# Reading a nanobody interface with a DUF4911 protein

The target is a DUF4911 domain-containing protein from Desulfovibrionaceae: MAKKRTRKPRPPLPAPSWSSMLYARIDKKYIGMFRFLLEAQDNLGYASVVDNYECILKITFSPHQEREMRAFLKGMQTTIPFEVFERPAT

The starting binder is a 116-residue nanobody: EVQLVESGGGLVQPGRSLTLSCAASGFSIIDYAMGWYRQAPGKQRELVAAIASDLIIYADSVKGRFTISRDNAKNSIYLQMNSLRPEDTALYYCAATDNKNRANYWGQGTQVTVSS

The two are predicted to dock like this:
Amino acid sequence: MAKKRTRKPRPPLPAPSWSSMLYARIDKKYIGMFRFLLEAQDNLGYASVVDNYECILKITFSPHQEREMRAFLKGMQTTIPFEVFERPAT
Amino acid sequence: EVQLVESGGGLVQPGRSLTLSCAASGFSIIDYAMGWYRQAPGKQRELVAAIASDLIIYADSVKGRFTISRDNAKNSIYLQMNSLRPEDTALYYCAATDNKNRANYWGQGTQVTVSS
């Protein structure tokens, strides 16, 4: 549930800014369900439609919650077909 | 004005059935994922069921007992709740989320109490 801070030295190196965003390729008919399920998770993250024609979502989250976000996405993939990737294809 | 209005809650005995309704106004539900959440006192809100296009999702605790449905002509969704148990007691909320970046909508909730 709540994150526990057990280290007291200087904070670790900042999480990379690119690791606080992931992308999903998803059929547009499921975008609403994706957002519905993600946004119901307390303070985990949110999804923004960045390309409706190519069906791409940007998933934004705290760098400190990357493990939790990836676990949530993997669980959701068992129900909703989508791909996760680190950067949009060029 | 956008509204989601739940109805159909009440007090029922264990093993009985209820049907919840959620009527939307101010927007068309066609482009939305819609569903039901519930929250019992002192507990976290939990997903009950959701419907979007041809996809339906249920919480494990309600599979086989609850059925979500959508009626686009009435701009409404429904939750048929069969074989009700005391642990189903909660305030049930309707919610809607679109397939774009528009705002999400939540209802005020309807109380379901299963007493034994």
């Amino acid at each position: 549930m709540a994150k526990k801070r057990t280290r007291k030295p200087r904070p670790p190196l900042p999480a990379p800014s690119w690791s606080s965003m992931l992308y999903a390729r998803i059929d547009k008919k499921y975008i609403g369900m994706f957002r519905f399920l993600l946004e119901a998770q307390d303070n985990l993250g949110y999804a923004s439609v960045v390309d409706n024609y190519e069906c791409i979502l940007k998933i934004t989250f705290s760098p400190h919650q990357e493990r939790e976000m990836r676990a949530f996405l993997k669980g959701m993939q068992t129900t909703i077909p989508f791909e996760v990737f680190e950067r949009p294809a060029t | 004005e956008v509204q989601l209005v739940e109805s159909g809650g009440g007090l029922v005995q264990p093993g009985r059935s209820l049907t919840l309704s959620c009527a939307a106004s101010g927007f068309s539900i066609i482009d939305y994922a819609m569903g039901w959440y519930r929250q019992a006192p002192g507990k976290q809100r939990e997903l009950v069921a959701a419907i979007a296009s041809d996809l339906i999702i249920y919480a494990d605790s309600v599979k086989g007992r609850f059925t979500i449905s959508r009626d686009n002509a009435k701009n409404s969704i429904y939750l048929q709740m069969n074989s009700l148990r005391p642990e189903d007691t909660a305030l049930y909320y309707c919610a809607a989320t679109d397939n774009k970046n528009r705002a999400n909508y939540w209802g005020q909730g309807t109380q379901v109490t299963v007493s034994s």

The site is mostly helical, covering much of target K28 to A40 along with T79. Strand residues S48 and V49 and loop residues I80 and P81 complete it. The binder's CDR2 loop lies near target Y30 and M33, its CDR3 loop runs past target R35, and several binder side chains surround target F36. Numbering is sequential along each chain and follows no antibody scheme.

All structures and binding changes here are computed predictions, not measurements. Each variant is made from, and compared with, the best design so far, called the working design.

## A50W and R102F

What happens when binder positions 50 and 102 become aromatic?

Prediction: The pair is computed to be unfavorable. Binder A50 rests against target M33 and F36, while the backbone of binder R102 hydrogen-bonds to target R35. Tryptophan may crowd the first site, but the variant has no reliable pose to show it.

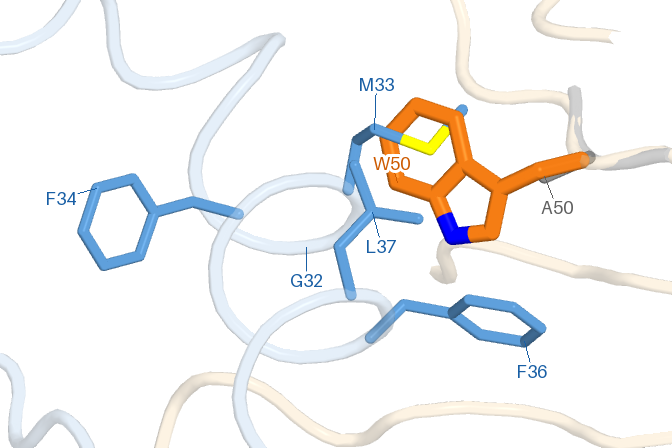
A50W overlaid on the earlier pose near target M33 and F36, with the old side chain gray, the new one orange and target residues blue. Each close-up shows one of several predicted models, with close polar atoms joined by dashes; the text goes by what most predictions agree on, which may be fewer bonds.

## G35W and L55W

Is there room for tryptophans at binder positions 35 and 55?

Prediction: Together they are computed to be strongly unfavorable. Binder G35 only grazes target F36, and binder L55 lies against target Y30, M33 and I80. The variant cannot be placed with confidence, so excess bulk at either position remains an inference.

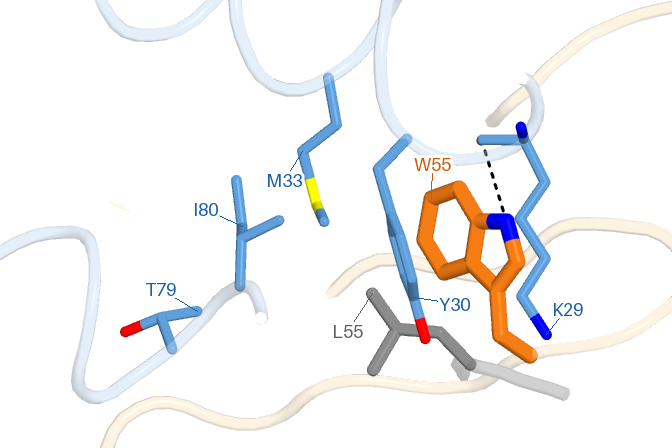
L55W beside target Y30, M33 and I80.

## A50L and N104K

How does the binder fare with leucine at 50 and lysine at 104?

Prediction: The computed effect is strongly unfavorable. Leucine replaces the small alanine facing target M33 and F36, and lysine replaces an asparagine that brushes target R35 and E39. Crowding or repulsion from R35 could contribute, though the new contacts are uncertain.

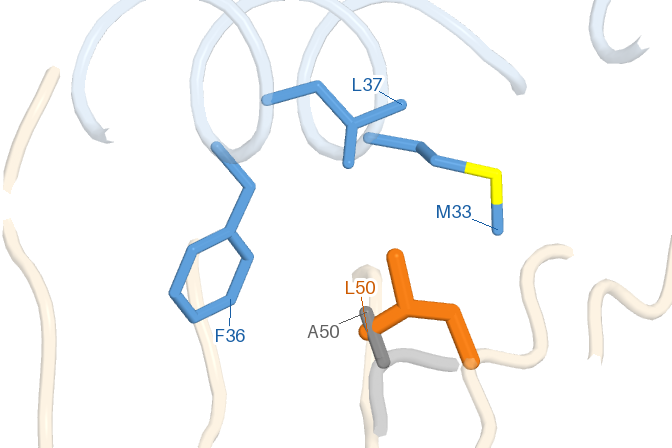
A50L beside target M33, F36 and L37.

## G35V and K100Q

What about valine at binder position 35, with glutamine at 100?

Prediction: This variant is computed to be unfavorable. Binder K100 bonds to target R35 through its backbone, which glutamine could also do. That casts some suspicion on the added bulk near target F36, but no dependable pose emerges and neither change is isolated.

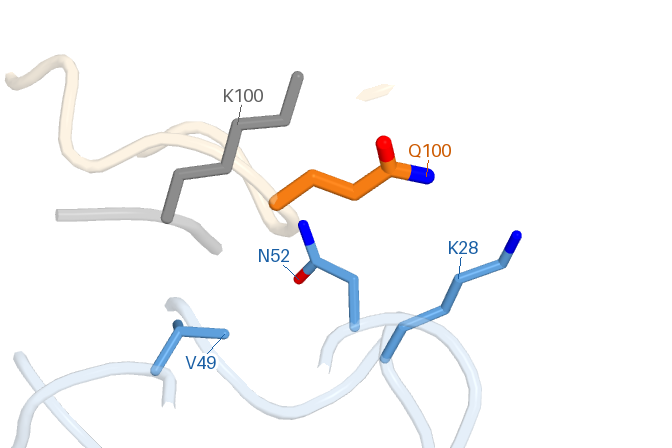
K100Q near target K28, V49 and N52.

## A33F and I57L

What follows from phenylalanine at binder position 33 and leucine at 57?

Prediction: A strongly unfavorable effect is computed. Binder A33 fits against target G32, M33 and F36, and binder I57 meets target M33 and T79. A ring may not fit so close to the helix, although the variant's placement is unresolved.

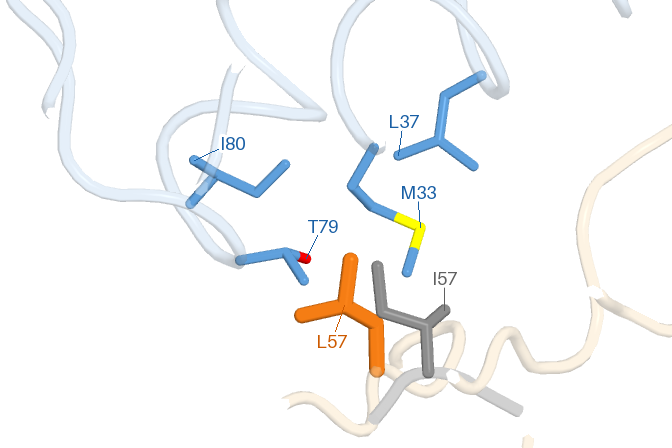
I57L near target M33, L37 and T79.

## L55I and T97V

Do two conservative binder changes, L55I and T97V, matter?

Prediction: They are computed to be about neutral. Binder I55 keeps target Y30 and I80 but trades M33 for T79. Binder V97, with a methyl in place of a hydroxyl, keeps target R35 and F36 and adds G32. Elsewhere, binder N99 gains a hydrogen bond to the target G32 backbone, while binder D54 loses its salt bridge with target K29. These shifts may cancel, and neither change is kept.

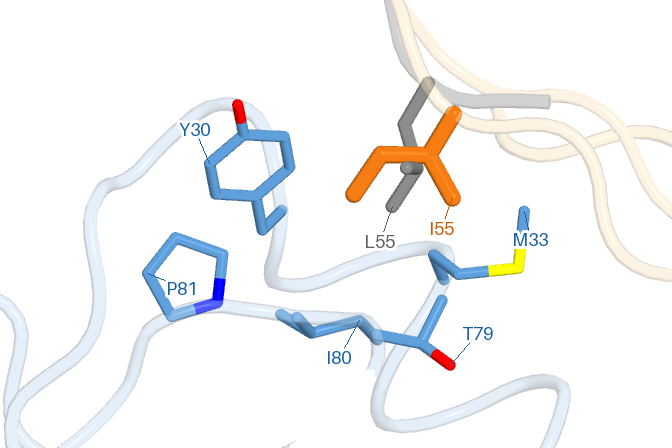
L55I beside target Y30, T79 and I80.

## S53I

What does a hydrophobic side chain do at binder position 53?

Prediction: Computed binding is essentially unchanged. Serine skims target K29, and isoleucine finds no lasting partner, so its nonpolar surface probably goes unused. Binder D54 also loses its hydrogen bond to target Y30. Serine stays.

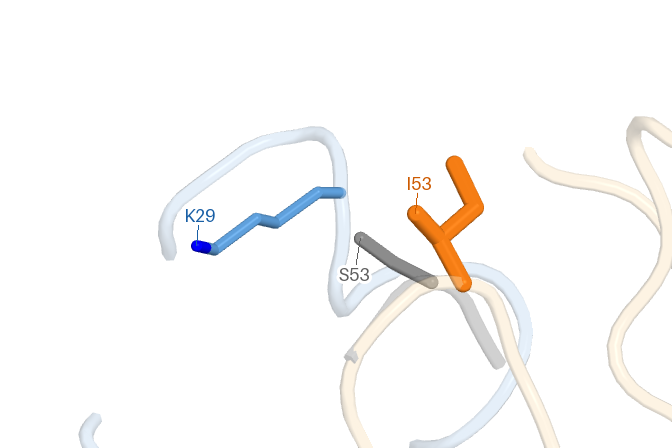
S53I near target K29.

## A52Q and N101G

What if binder A52 grows to glutamine while N101 shrinks to glycine?

Prediction: The combination is computed to be neutral. Alanine touches only target M33, whereas glutamine also meets G32 and hydrogen-bonds to the K29 and M33 backbones. Glycine gives up asparagine's hold on target S48 and V49 for a backbone bond to target R35. Binder D54 and K100 lose their polar contacts, perhaps offsetting the gains, and the pair is set aside.

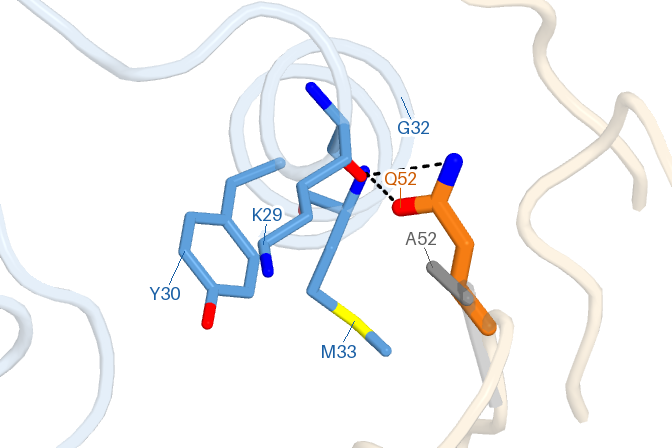
A52Q beside target K29, G32 and M33.

## A50W and D98W

How do tryptophans at binder positions 50 and 98 compare with the working design?

Prediction: They are computed to be strongly unfavorable. Replacing binder D98 removes the charge that pairs with target R35, and tryptophan at 50 may overfill the space beside target M33 and F36. With no trustworthy pose, both explanations are tentative.

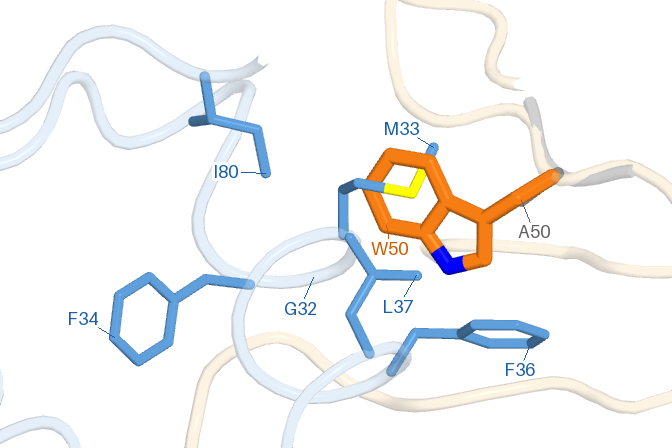
A50W overlaid on the earlier pose near target M33, F36 and L37.

## S53G and K100Y

Does glycine at binder position 53, with tyrosine at 100, shift the balance?

Prediction: Little difference is computed. Glycine loses serine's faint contact with target K29. Tyrosine retains the backbone bond to target R35 and reaches target N52. Binder N99 and N104 gain hydrogen bonds, but binder D54 loses its links to target K29 and Y30. The starting sequence remains the working design.

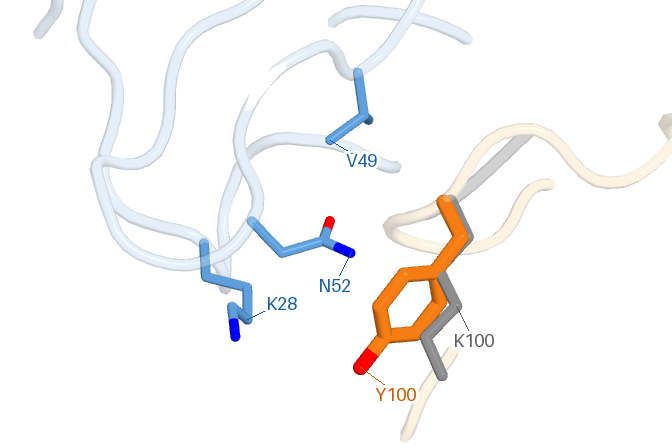
K100Y near target K28, V49 and N52.

## I57Y and T97V

What happens when the binder combines T97V with tyrosine at 57?

Prediction: This pair is computed to be favorable, and both changes enter the working design. Binder position 57 leaves target M33 and T79 to lie against L37, a plausible nonpolar partner for a ring. Valine keeps threonine's contacts with target R35 and F36. Binder L47 now meets target A40 and binder N99 bonds to the target G32 backbone, although binder D54 loses its salt bridge. The neutral result for T97V with L55I points toward tyrosine, but neither change is tested alone.

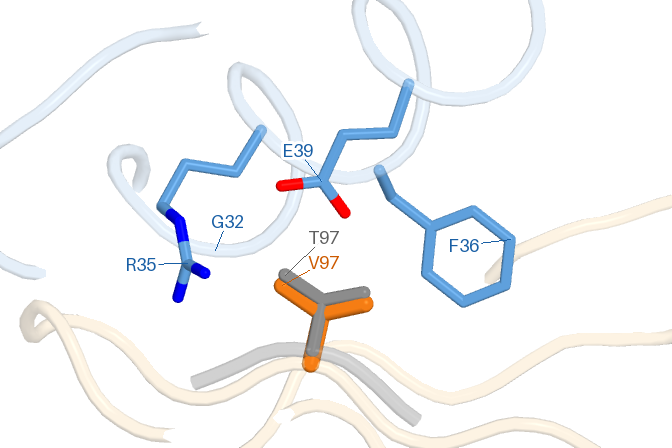
T97V beside target G32, R35 and F36.

## A33Y and N104R

How does the binder respond to tyrosine at 33 and arginine at 104?

Prediction: The result is computed to be strongly unfavorable. Binder A33 sits against target G32 and F36, and binder N104 hydrogen-bonds to target E39. No convincing pose is found for the variant. As with A33F, a ring may be too large here, though the accompanying change could also be responsible.

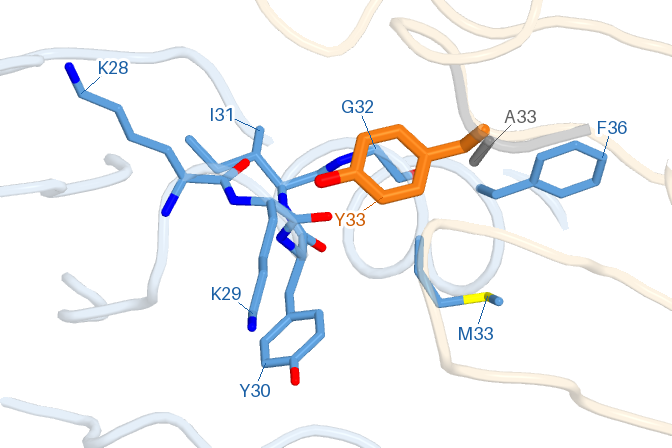
A33Y overlaid on the earlier pose near target G32, M33 and F36.

## K100E

What does reversing the charge at binder position 100 do?

Prediction: The reversal is computed to be neutral. In this comparison lysine only brushes target R35 and V49, and glutamate is similarly loose against these and target K28. It forms no salt bridge, which may explain why its charge matters little. Lysine is retained.

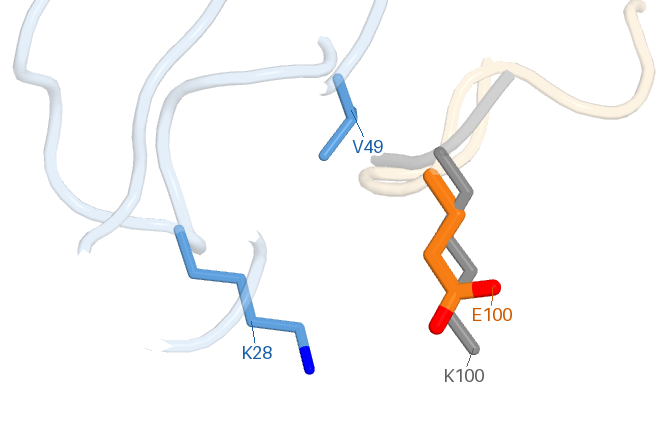
K100E near target K28 and V49.

## L55Y and N99S

What comes of tyrosine at binder position 55 and serine at 99?

Prediction: These changes are computed to be strongly unfavorable. Tyrosine keeps leucine's contacts with target Y30 and I80 and adds M33, but neighboring binder D54 loses its hold on Y30. Serine, shorter than asparagine, gives up both the packing against target I31 and the hydrogen bond to the target G32 backbone. Either disruption could account for the cost.

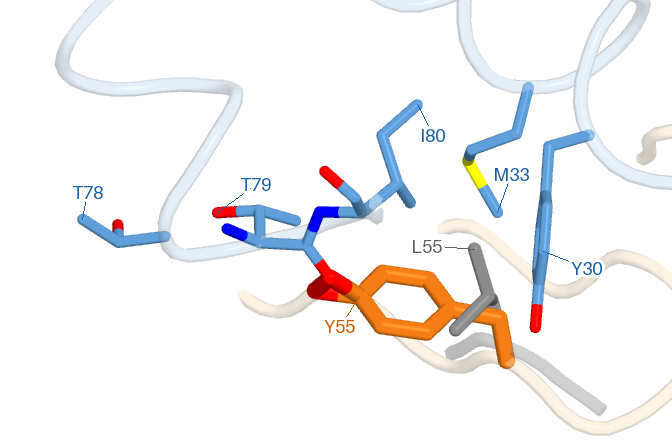
L55Y beside target Y30, M33 and I80.

## A50V

How does valine fare at binder position 50?

Prediction: Valine is computed to be favorable and is carried forward. In the working design, alanine reaches only target M33, whereas valine reaches F36 too. Its two extra methyl groups probably fill a small hydrophobic gap. Limited space would also fit the unfavorable leucine and tryptophan variants, although each carries a second change.

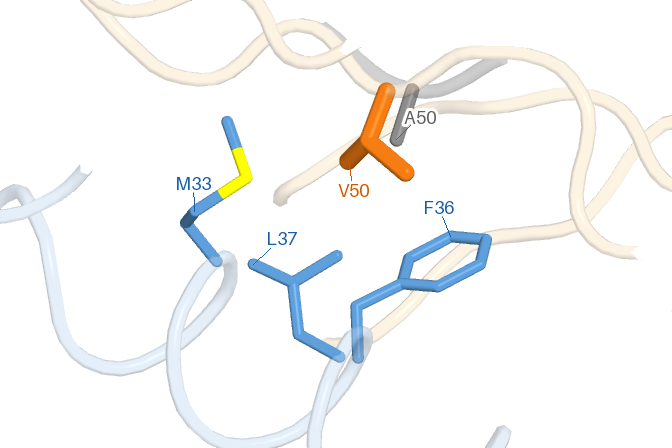
A50V beside target M33, F36 and L37.

## S53D

Does a negative charge at binder position 53 make a difference?

Prediction: The computed effect is neutral. Serine now lies against target K29 and Y30, while aspartate contacts only K29 and forms a salt bridge with it. The cost of stripping water from the charges may offset their attraction. The working design keeps serine.

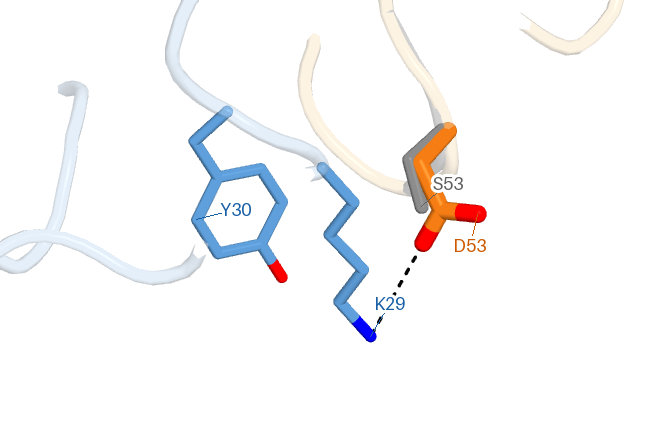
S53D near target K29 and Y30, with the old binder overlaid on the new pose.

## D98P and K100D

What if the binder's CDR3 takes proline at 98 and aspartate at 100?

Prediction: A favorable effect is computed, and both changes are adopted. Each position keeps its backbone bond to target R35, although the salt bridge from binder D98 disappears. Binder N99 gains contact with target K28, while binder A33 loses target F36. Proline may steady the loop, and aspartate may suit the positive surroundings of target K28 and R35, but the contacts alone do not explain the gain.

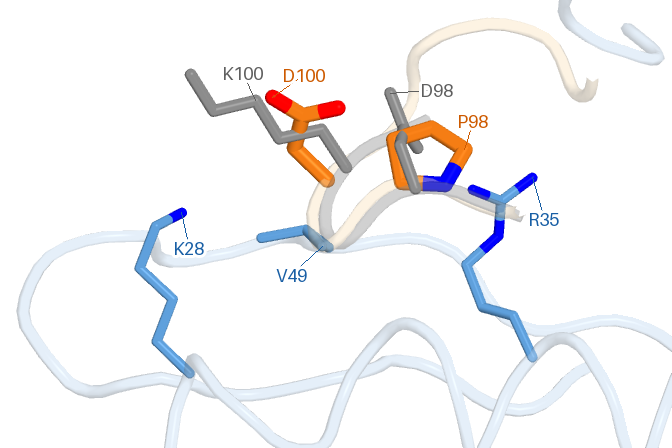
D98P and K100D near target K28, R35 and V49.

## D100Y

With that proline in place, what does tyrosine do at binder position 100?

Prediction: Tyrosine is computed to be unfavorable, so aspartate stays. The backbone bond to target R35 persists, but binder N99 loses target K28 as binder A33 regains target F36. Aspartate's side chain therefore seems useful in this loop. Since K100E is neutral in an earlier design, its short length or the nearby proline may matter as well as charge.

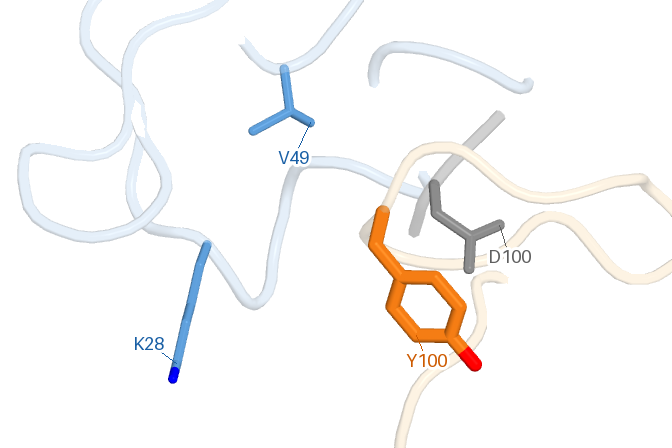
D100Y near target K28 and V49.

## The final design

The best design carries A50V, I57Y, T97V, D98P and K100D. Its binding is computed to be far more favorable than the starting binder's, and its interface is modelled with confidence.

Its sequence is: EVQLVESGGGLVQPGRSLTLSCAASGFSIIDYAMGWYRQAPGKQRELVAVIASDLIYYADSVKGRFTISRDNAKNSIYLQMNSLRPEDTALYYCAAVPNDNRANYWGQGTQVTVSS

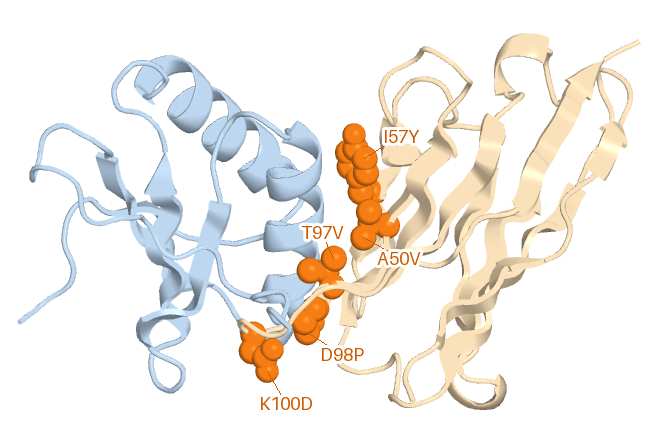
The final complex, with the target pale blue, the binder pale orange and side chains that differ from the start as orange spheres.

## What this target wants from a binder

The predictions favor compact nonpolar side chains around target G32, M33 and F36. Binder A33, V50, A52, A95 and V97 cover this patch, with framework Y37 and L47 extending the contact to target A40. Valine at 50 has the clearest individual support. At the edges, the favored design places binder Y57 against target L37 and binder L55 against target Y30 and I80.

In CDR3, the predictions favor a loop that offers its backbone to target R35 at binder positions 98, 100 and 102, with proline at 98 and aspartate at 100. The binder's asparagines add hydrogen bonds: N99 to the target G32 backbone, N101 to the target V49 backbone, and N104 to target R35 and E39.

The predictions argue against rings at binder position 33, added bulk at 35, leucine or tryptophan at 50, large aromatics at 55, serine at 99 and long positive side chains at 104, although all of this evidence comes from paired changes. Binder position 53 appears indifferent even to a new salt bridge, so an added contact need not improve predicted binding.